# Nanobody replacements against a sensor histidine kinase

The target was a HAMP domain-containing sensor histidine kinase from Bacillota, possibly just one domain of it.

Target sequence: RIADTILNALSSIHLKAEEKNISIELDIDEKLEIYHDKKWTTEAFFNIIENAVKYTDKGGHINISMAKMDFFTRITISDNGKGINENEINYIFKRFYRSPEVNAIEGVGIGLYLVREIINKQGGYIKVESQRDIGTKFNIYLKN

Starting nanobody: EVQLVESGGGLVQAGGSLRLSCVASGITFKTYIMAWYRQPPGNERDWVATIYKSRIITADSVKGRFTVSRDNAKNTLYLQMNSLEPEDTATYYCWDTENQIWGQGTLVTVSS

Folding the sequences together gives this model.
Amino acid sequence: RIADTILNALSSIHLKAEEKNISIELDIDEKLEIYHDKKWTTEAFFNIIENAVKYTDKGGHINISMAKMDFFTRITISDNGKGINENEINYIFKRFYRSPEVNAIEGVGIGLYLVREIINKQGGYIKVESQRDIGTKFNIYLKN
Amino acid sequence: EVQLVESGGGLVQAGGSLRLSCVASGITFKTYIMAWYRQPPGNERDWVATIYKSRIITADSVKGRFTVSRDNAKNTLYLQMNSLEPEDTATYYCWDTENQIWGQGTLVTVSS
């Protein structure tokens, strides 16, 4: 069940979101079953959600939703945070990439690279939509 | 206005059982993500369990001993704690992710 994988990723983020007074809303089909690697898909969702918390200002909002389609299920993780500069969007999935604005934050820039690798290996794909100062939306497509 | 009130804590001997309740009030119970956390004395809050609609996940440290349930007619979330150990001593909190609301907590003390 994909809902359990999403909930496991959220379980370690709740406190960080509370510390920044960030609300998280979940609107997914809790009964939907999708063949996936539970451990690695949890890690992929965690990395996306953790980034959403990092880049969303105090008092912000994160939404996680789902849409079942003919051949894919789309999971959307969106925030109303800082957004990604247009000139950086093509680089965020590259190994070792970090946004200049968050270079003081720990890590070696592997998170989003790993996310794309995990999703691609399962026959899915990921798309990003973002606008500076409006927010970021990650659409994760997993095969039905 | 949404409020969460925990109850059911107390002193229990190791091996015993307690059932905690978390009553939601204020508005229609709209939140599908509720969680139980606990804060041992002098330590950080630890995640215990999460419920979303019909899905329940629990921390490995309490798996098989703690059970979560919900009564939607009463707007109440339950935590059934069995086979309690002294390490389970903590203040237990319920939490509403969407409204960012904690309850005030209920103390559980497990003696040897």
């Amino acid at each position: 069940r994909i809902a359990d994988t999403i909930l496991n990723a959220l379980s370690s983020i709740h406190l960080k979101a509370e510390e920044k007074n960030i609300s998280i809303e979940l609107d997914i089909d809790e009964k939907l079953e999708i063949y996936h690697d539970k451990k690695w898909t949890t890690e992929a969702f965690f990395n996306i959600i953790e980034n959403a918390v990092k880049y969303t200002d105090k008092g912000g909002h994160i939404n996680i939703s789902m849409a079942k389609m003919d051949f894919f299920t789309r999971i959307t993780i969106s925030d109303n945070g800082k957004g990604i500069n247009e000139n950086e969007i093509n680089y965020i999935f590259k190994r070792f990439y970090r946004s200049p604005e968050v270079n003081a934050i720990e890590g070696v820039g592997i998170g989003l690279y790993l996310v794309r690798e995990i999703i691609n290996k399962q026959g899915g794909y990921i798309k990003v939509e973002s606008q500076r100062d409006i927010g970021t939306k990650f659409n994760i497509y997993l095969k039905n | 206005e949404v409020q969460l009130v925990e109850s059911g804590g107390g002193l229990v001997q190791a091996g015993g059982s307690l059932r905690l309740s978390c009553v939601a009030s204020g508005i229609t119970f709209k939140t599908y993500i509720m969680a139980w956390y606990r804060q041992p004395p002098g330590n950080e809050r630890d995640w215990v369990a999460t419920i979303y609609k019909s899905r329940i996940i629990t921390a490995d440290s309490v798996k098989g001993r703690f059970t979560v349930s919900r009564d939607n007619a009463k707007n109440t979330l339950y935590l059934q704690m069995n086979s309690l150990e002294p390490e389970d001593t903590a203040t237990y909190y319920c939490w509403d992710t969407e409204n960012q609301i904690w309850g005030q907590g209920t103390l559980v003390t497990v003696s040897s």

The site spanned a helical face, from target Asp4 to Glu19, and the neighboring strand and loop out to Glu30. Numbering is sequential along each chain, not by an antibody scheme. All structures and verdicts here were computed, and no affinity was measured. Each mutant was compared with the parent sequence, meaning the best design up to that point, and all replacements were in the nanobody.

## Ile33→Glu/Thr97→Arg

Computed binding was essentially unchanged, so the parent sequence stayed. In CDR1, Glu33 traded contact with target Leu26 for a hydrogen bond to target His14. In CDR3, Arg97 gave up threonine's bond to His14 and bonded to the target's Ile24 backbone. These exchanges may have canceled out.

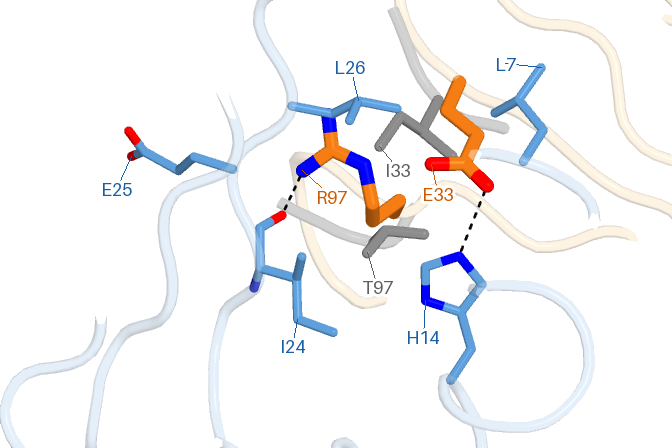
Ile33→Glu/Thr97→Arg near target His14, Ile24 and Leu26, with old side chains gray, new ones orange and target residues blue. Throughout, dashed lines are the polar contacts of just the one model drawn; the text follows the consensus of the predictions, so the two can differ.

## Tyr52→Asp/Glu98→Pro

This mutant was far inferior by the score and could not be placed reliably. Tyr52 in CDR2 had lain against target Leu7, Leu26, Ile28 and Glu30, bonding to the Ile28 backbone. A short, charged aspartate probably suited that largely nonpolar patch poorly, while proline may have constrained CDR3.

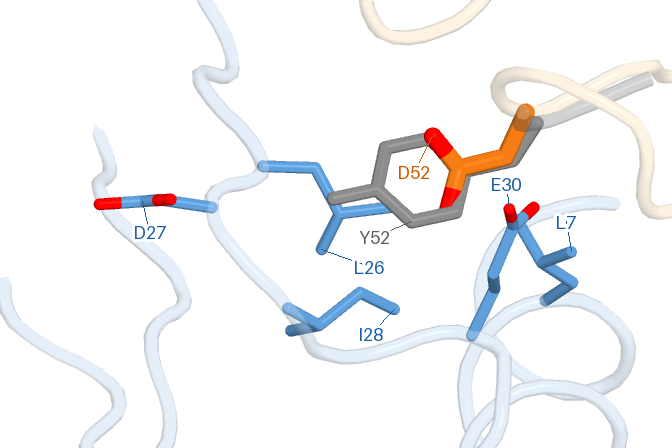
Tyr52→Asp beside target Leu7, Leu26, Ile28 and Glu30.

## Lys53→Tyr/Ile57→Leu

Computed binding fell steeply, leaving no dependable pose. In CDR2, Lys53 had formed a salt bridge with target Glu30, and Ile57 had rested on target Asp4, Leu7 and Asn8. Either the lost charge or leucine's different branching could have been responsible.

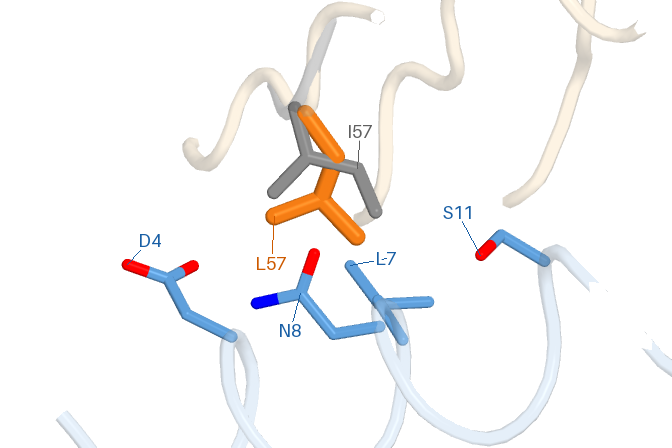
Ile57→Leu, overlaid on the parent pose, near target Asp4, Leu7 and Asn8.

## Ile57→Tyr/Glu98→Gln

The pair underperformed badly in silico, and its placement was uncertain. Glutamine removed a charge that had sat unfavorably near target Glu25, so suspicion fell more on tyrosine, perhaps too bulky against the helix.

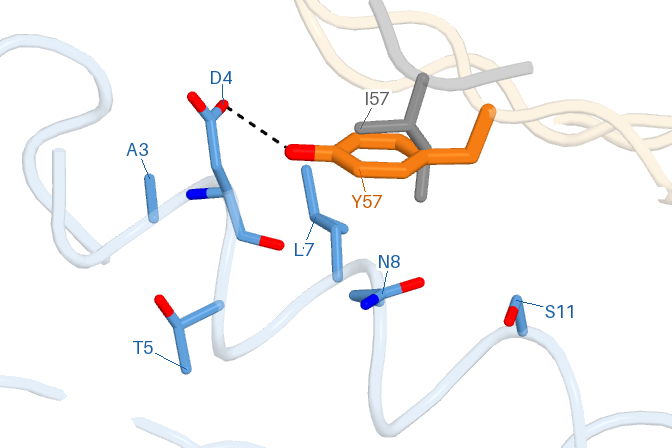
Ile57→Tyr beside target Asp4, Leu7 and Asn8.

## Ile33→Leu/Arg55→Lys

These replacements were predicted to weaken binding. Ile33 had touched target Leu26, while Arg55 in CDR2 had formed a salt bridge with target Asp4 despite lying near target Arg1. Both changes were conservative, and without a trustworthy pose the decline went unexplained.

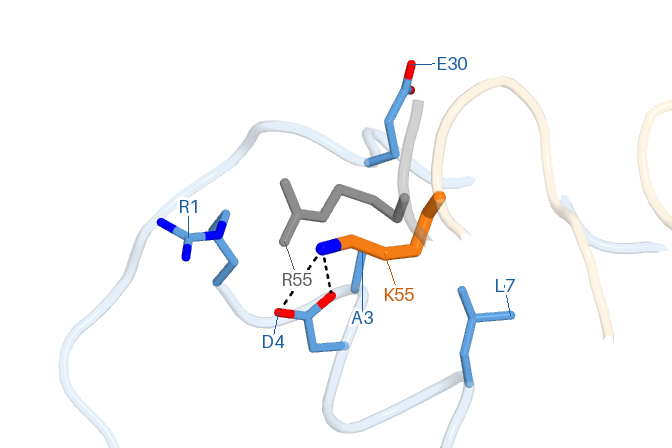
Arg55→Lys near target Arg1, Asp4 and Glu30.

## Tyr52→Leu/Thr97→Pro

By the model, this mutant was much less likely to bind, and no clear pose emerged. Leucine kept nonpolar character but lacked tyrosine's ring and hydroxyl. Proline could not reproduce Thr97's side-chain hydrogen bonding to target His14.

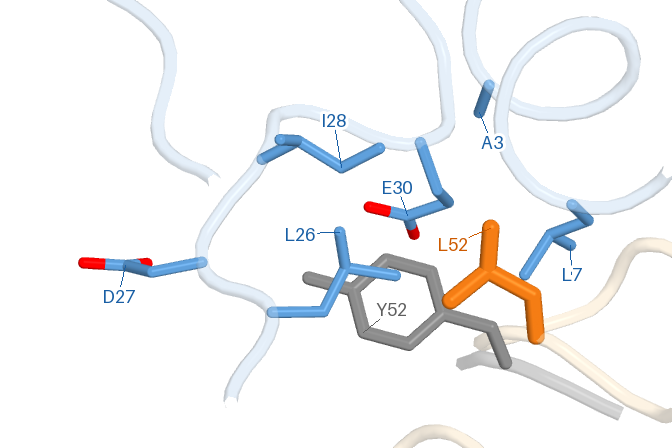
Tyr52→Leu, overlaid on the parent pose, near target Leu7, Leu26 and Ile28.

## Tyr52→Asp/Trp95→Tyr

Computed binding went down sharply, with no settled pose. Trp95 in CDR3 had covered target His14 and Glu18, and a smaller ring may have covered less. Aspartate at 52 had now fared poorly with two different partners, making it the likelier cause.

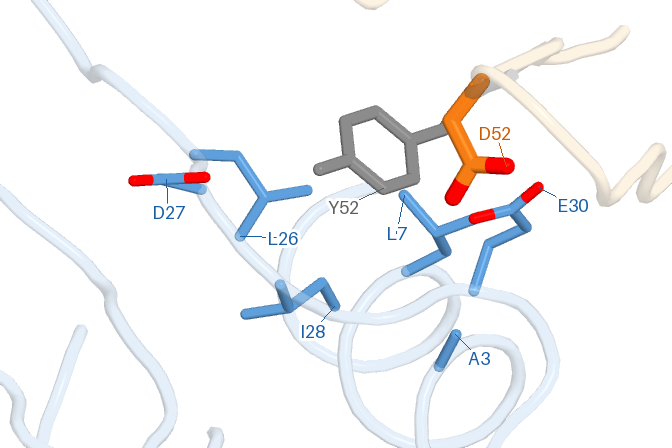
Tyr52→Asp, overlaid on the parent pose, near target Leu7, Leu26 and Ile28.

## Ile33→Tyr/Arg55→Ala

This mutant outperformed in silico and became the parent sequence. Tyr33 kept the contact with target Leu26, reached Leu7 and hydrogen-bonded to His14. Ala55 touched only target Glu30, shedding both the Asp4 salt bridge and the repulsion from Arg1. Nanobody Ser54 gained a bond to Glu30 as Lys53 lost its salt bridge there. Broader aromatic contact and reduced repulsion plausibly outweighed the lost ion pairs.

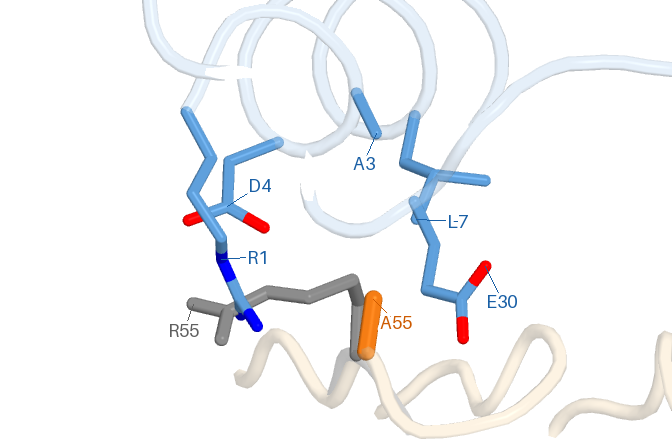
Arg55→Ala near target Arg1, Asp4 and Glu30.

## Thr50→Leu/Lys53→Val

The result was inferior by the score. Thr50 in CDR2 had only grazed target Leu7, whereas leucine pressed on the polar target Ser11, whose backbone lost a bond from nanobody Tyr37. Val53 still touched target Glu30 but lacked the bond to the Ile28 backbone. Losing these hydrogen bonds may explain the decline.

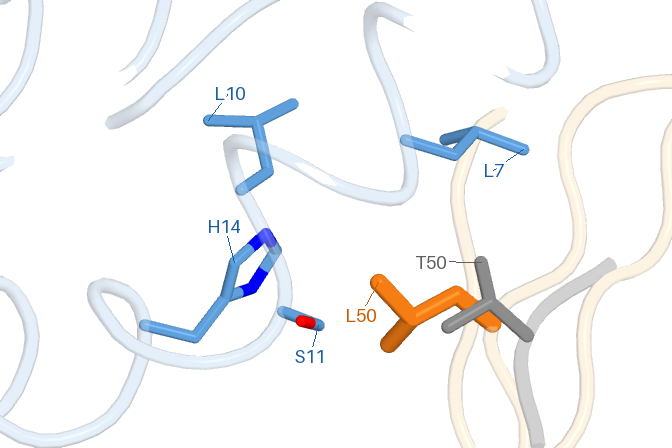
Thr50→Leu near target Leu7 and Ser11.

## Tyr52→Val/Gln100→Leu

A large weakening of binding was predicted, and the pose was unreliable. In this parent sequence Tyr52 bonded to the backbone of target Leu26 and Ile28, and Gln100 in CDR3 to that of target Ile22. Neither new side chain could form hydrogen bonds, which probably loosened the hold along the strand.

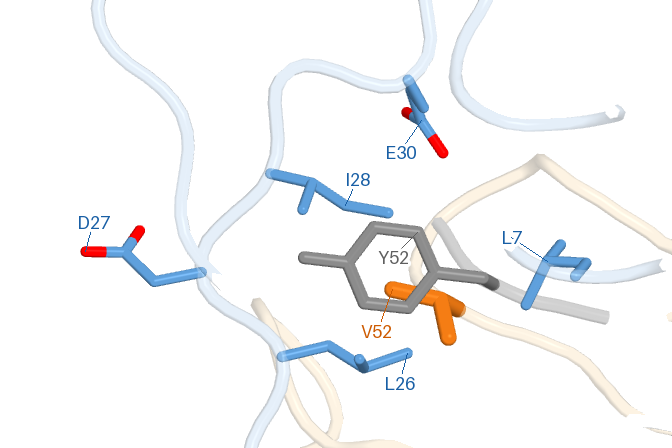
Tyr52→Val beside target Leu7, Leu26 and Ile28.

## Ile57→Val/Thr97→Asn

Computed binding went up, and both replacements were carried forward. Valine, smaller but still β-branched, kept the contacts with target Asp4, Leu7 and Asn8. Asn97 bonded to the target's Ile24 backbone, as Arg97 had done earlier without a net gain. Nanobody Thr50 acquired a bond to target Ser11, while Tyr33 left target Leu7 and His14 for Leu10. The benefit may have come from this overall resettling.

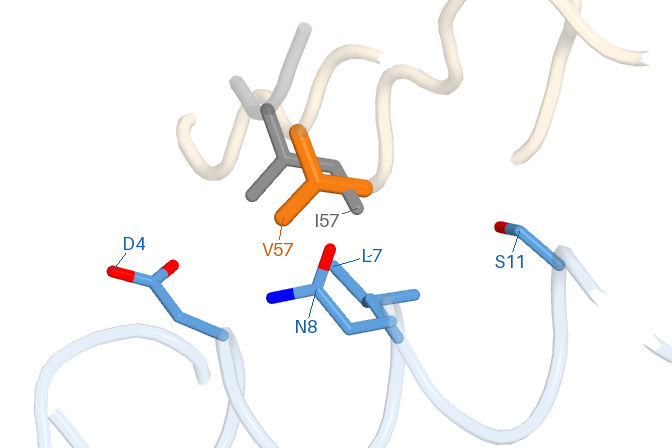
Ile57→Val against target Asp4, Leu7 and Asn8.

## Tyr33→Phe/Tyr52→Val

This mutant was markedly inferior by the score. Phe33 retained target Leu10 and Leu26 and added His14, and nanobody Lys53 regained its salt bridge. Val52, however, touched only target Leu7 and Leu26, losing contact with Ile28 and Glu30 and both backbone bonds. Those losses were the likeliest explanation.

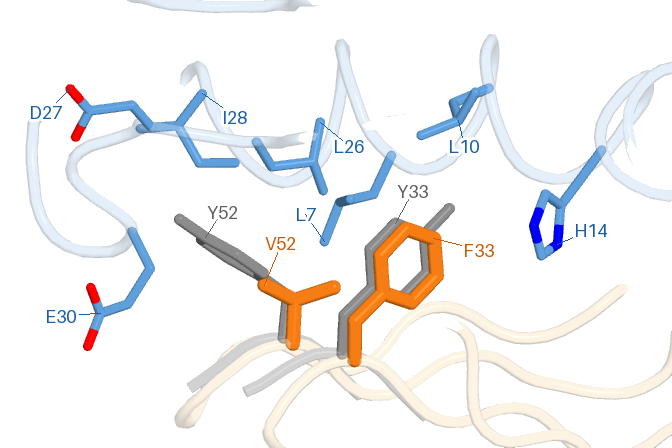
Tyr33→Phe/Tyr52→Val near target Leu7, Leu10, His14 and Leu26.

## Tyr52→Lys/Ser54→Arg

The model judged binding far less likely and found no convincing pose. Positive charges might seem suited to target Glu30, but lysine replaced a ring lying on leucines, and arginine replaced a small serine already bonded to that glutamate.

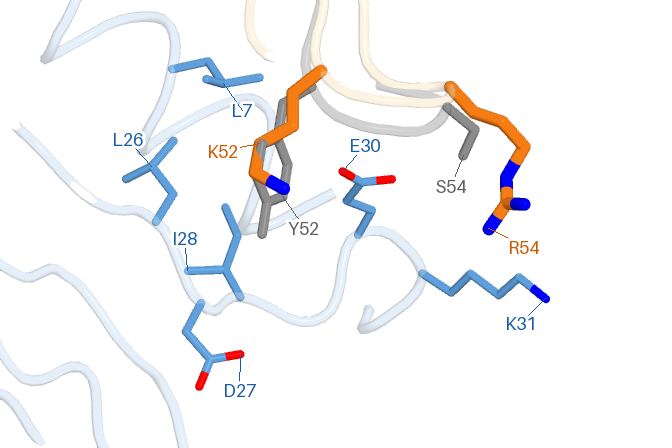
Tyr52→Lys/Ser54→Arg near target Leu26, Ile28 and Glu30.

## Thr50→Val/Tyr52→Gln

These replacements underperformed heavily in silico, leaving the placement unresolved. Valine matched threonine's shape but lacked a hydroxyl for target Ser11. Glutamine could form hydrogen bonds, yet offered no ring for target Leu7 and Leu26.

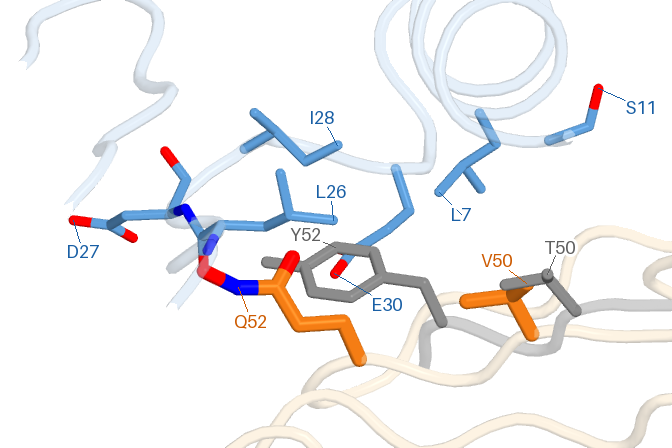
Thr50→Val/Tyr52→Gln near target Leu7, Ser11 and Leu26.

## Tyr52→His/Val57→Trp

Computed binding dropped a long way, with no credible pose. Histidine's shorter, more polar ring may not have spanned the patch from target Leu7 to Ile28. Tryptophan may also have crowded target Asp4 and Asn8, where valine had sufficed.

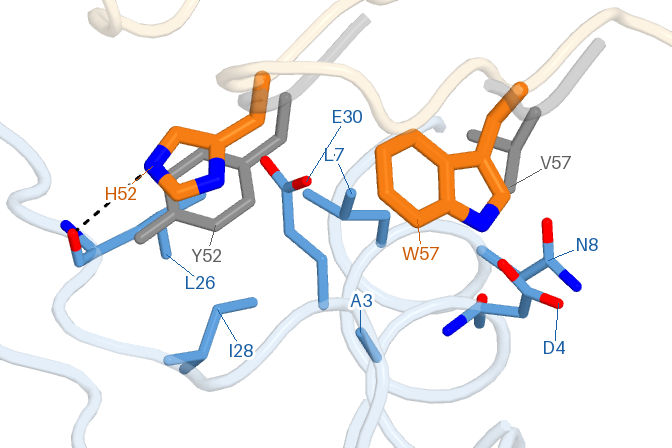
Tyr52→His/Val57→Trp near target Asp4, Leu7, Asn8 and Ile28.

## Tyr33→Asp/Tyr52→Gln

Binding was predicted to weaken greatly, and the complex was poorly defined. Both tyrosines had touched target Leu26, with Tyr33 also covering Leu10. Two polar replacements presumably left that hydrophobic surface without a partner.

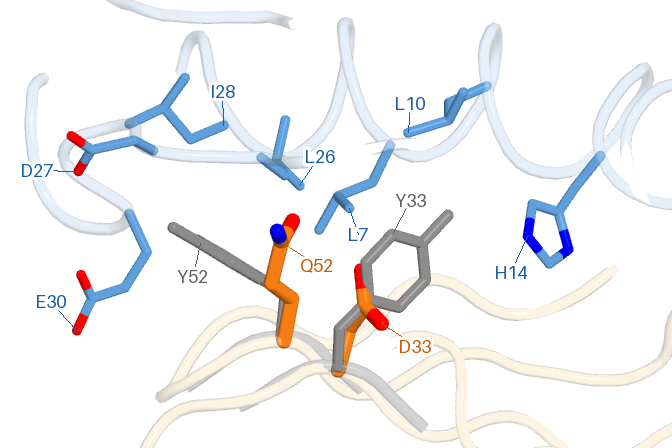
Tyr33→Asp/Tyr52→Gln, overlaid on the parent pose, near target Leu7, Leu10 and Leu26.

## Thr50→Met/Ile56→Lys

The mutant was far inferior by the score. Met50 touched target Ser11 but lost threonine's hydrogen bond to it. In CDR2, Ile56 had only brushed target Asp4, and lysine brushed both Asp4 and the like-charged Arg1. These modest changes did not fully account for so large a drop.

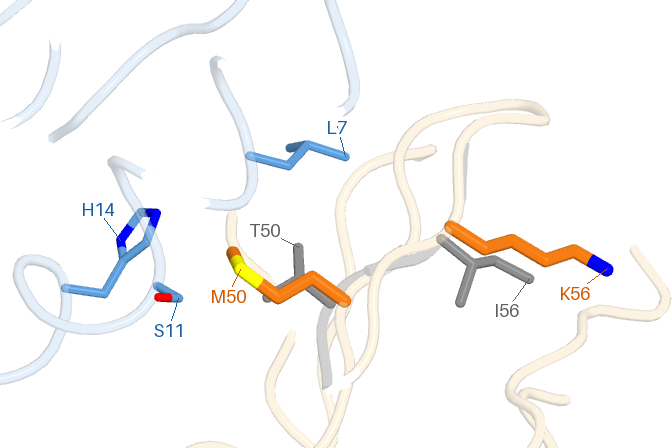
Thr50→Met/Ile56→Lys, with target Leu7, Ser11 and His14.

## Phe29→Ile/Gln100→Arg

By the model, this mutant was more likely to bind, and it was kept. Arg100 preserved the contact with target Ser23 and added a salt bridge to Glu18 and a hydrogen bond to Asn21. Nanobody Trp102 lost its bond to Glu18, while Tyr33 recovered one to target His14. Position 29 in CDR1 made no lasting target contact before or after, so arginine was the likelier contributor, although it was never tested alone.

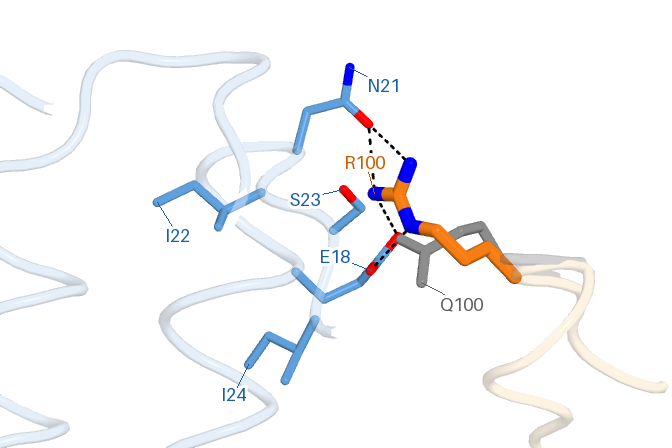
Gln100→Arg beside target Glu18, Asn21 and Ser23.

## What the predictions favor

The best design carried Phe29→Ile/Ile33→Tyr/Arg55→Ala/Ile57→Val/Thr97→Asn/Gln100→Arg. It was far superior to the start by the score, with a confidently modelled interface.

Final sequence: EVQLVESGGGLVQAGGSLRLSCVASGITIKTYYMAWYRQPPGNERDWVATIYKSAIVTADSVKGRFTVSRDNAKNTLYLQMNSLEPEDTATYYCWDNENRIWGQGTLVTVSS

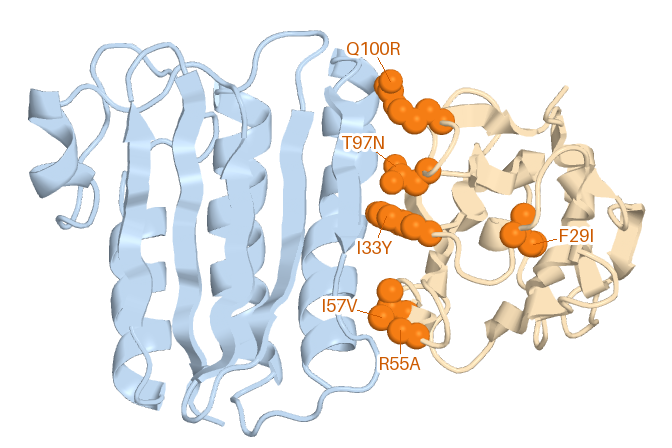
The final complex, with the target pale blue, the nanobody pale orange and side chains differing from the start as orange spheres.

Because replacements came in pairs, individual preferences remain inferences. The predictions favored two nanobody tyrosines that combined nonpolar contact with hydrogen bonding. Tyr52 covered target Leu7, Leu26 and Ile28 and bonded to backbone, while Tyr33 joined target Leu10, His14 and Leu26.

Around them, the model preferred compact residues at 55 and 57 and well-placed polar groups: Thr50 for target Ser11, Lys53 and Ser54 at the target's Ile28–Glu30 loop, Asn97 for target His14 and the Ile24 backbone, and Arg100 for target Glu18 and Asn21. Nanobody Tyr37, Trp47, Trp95 and Trp102 supplied aromatic cover along the helix.

The predictions argued most consistently against replacing Tyr52, since every mutant that did so fell sharply. They also discouraged large rings at 57, nonpolar side chains at 50 and prolines at 97 or 98.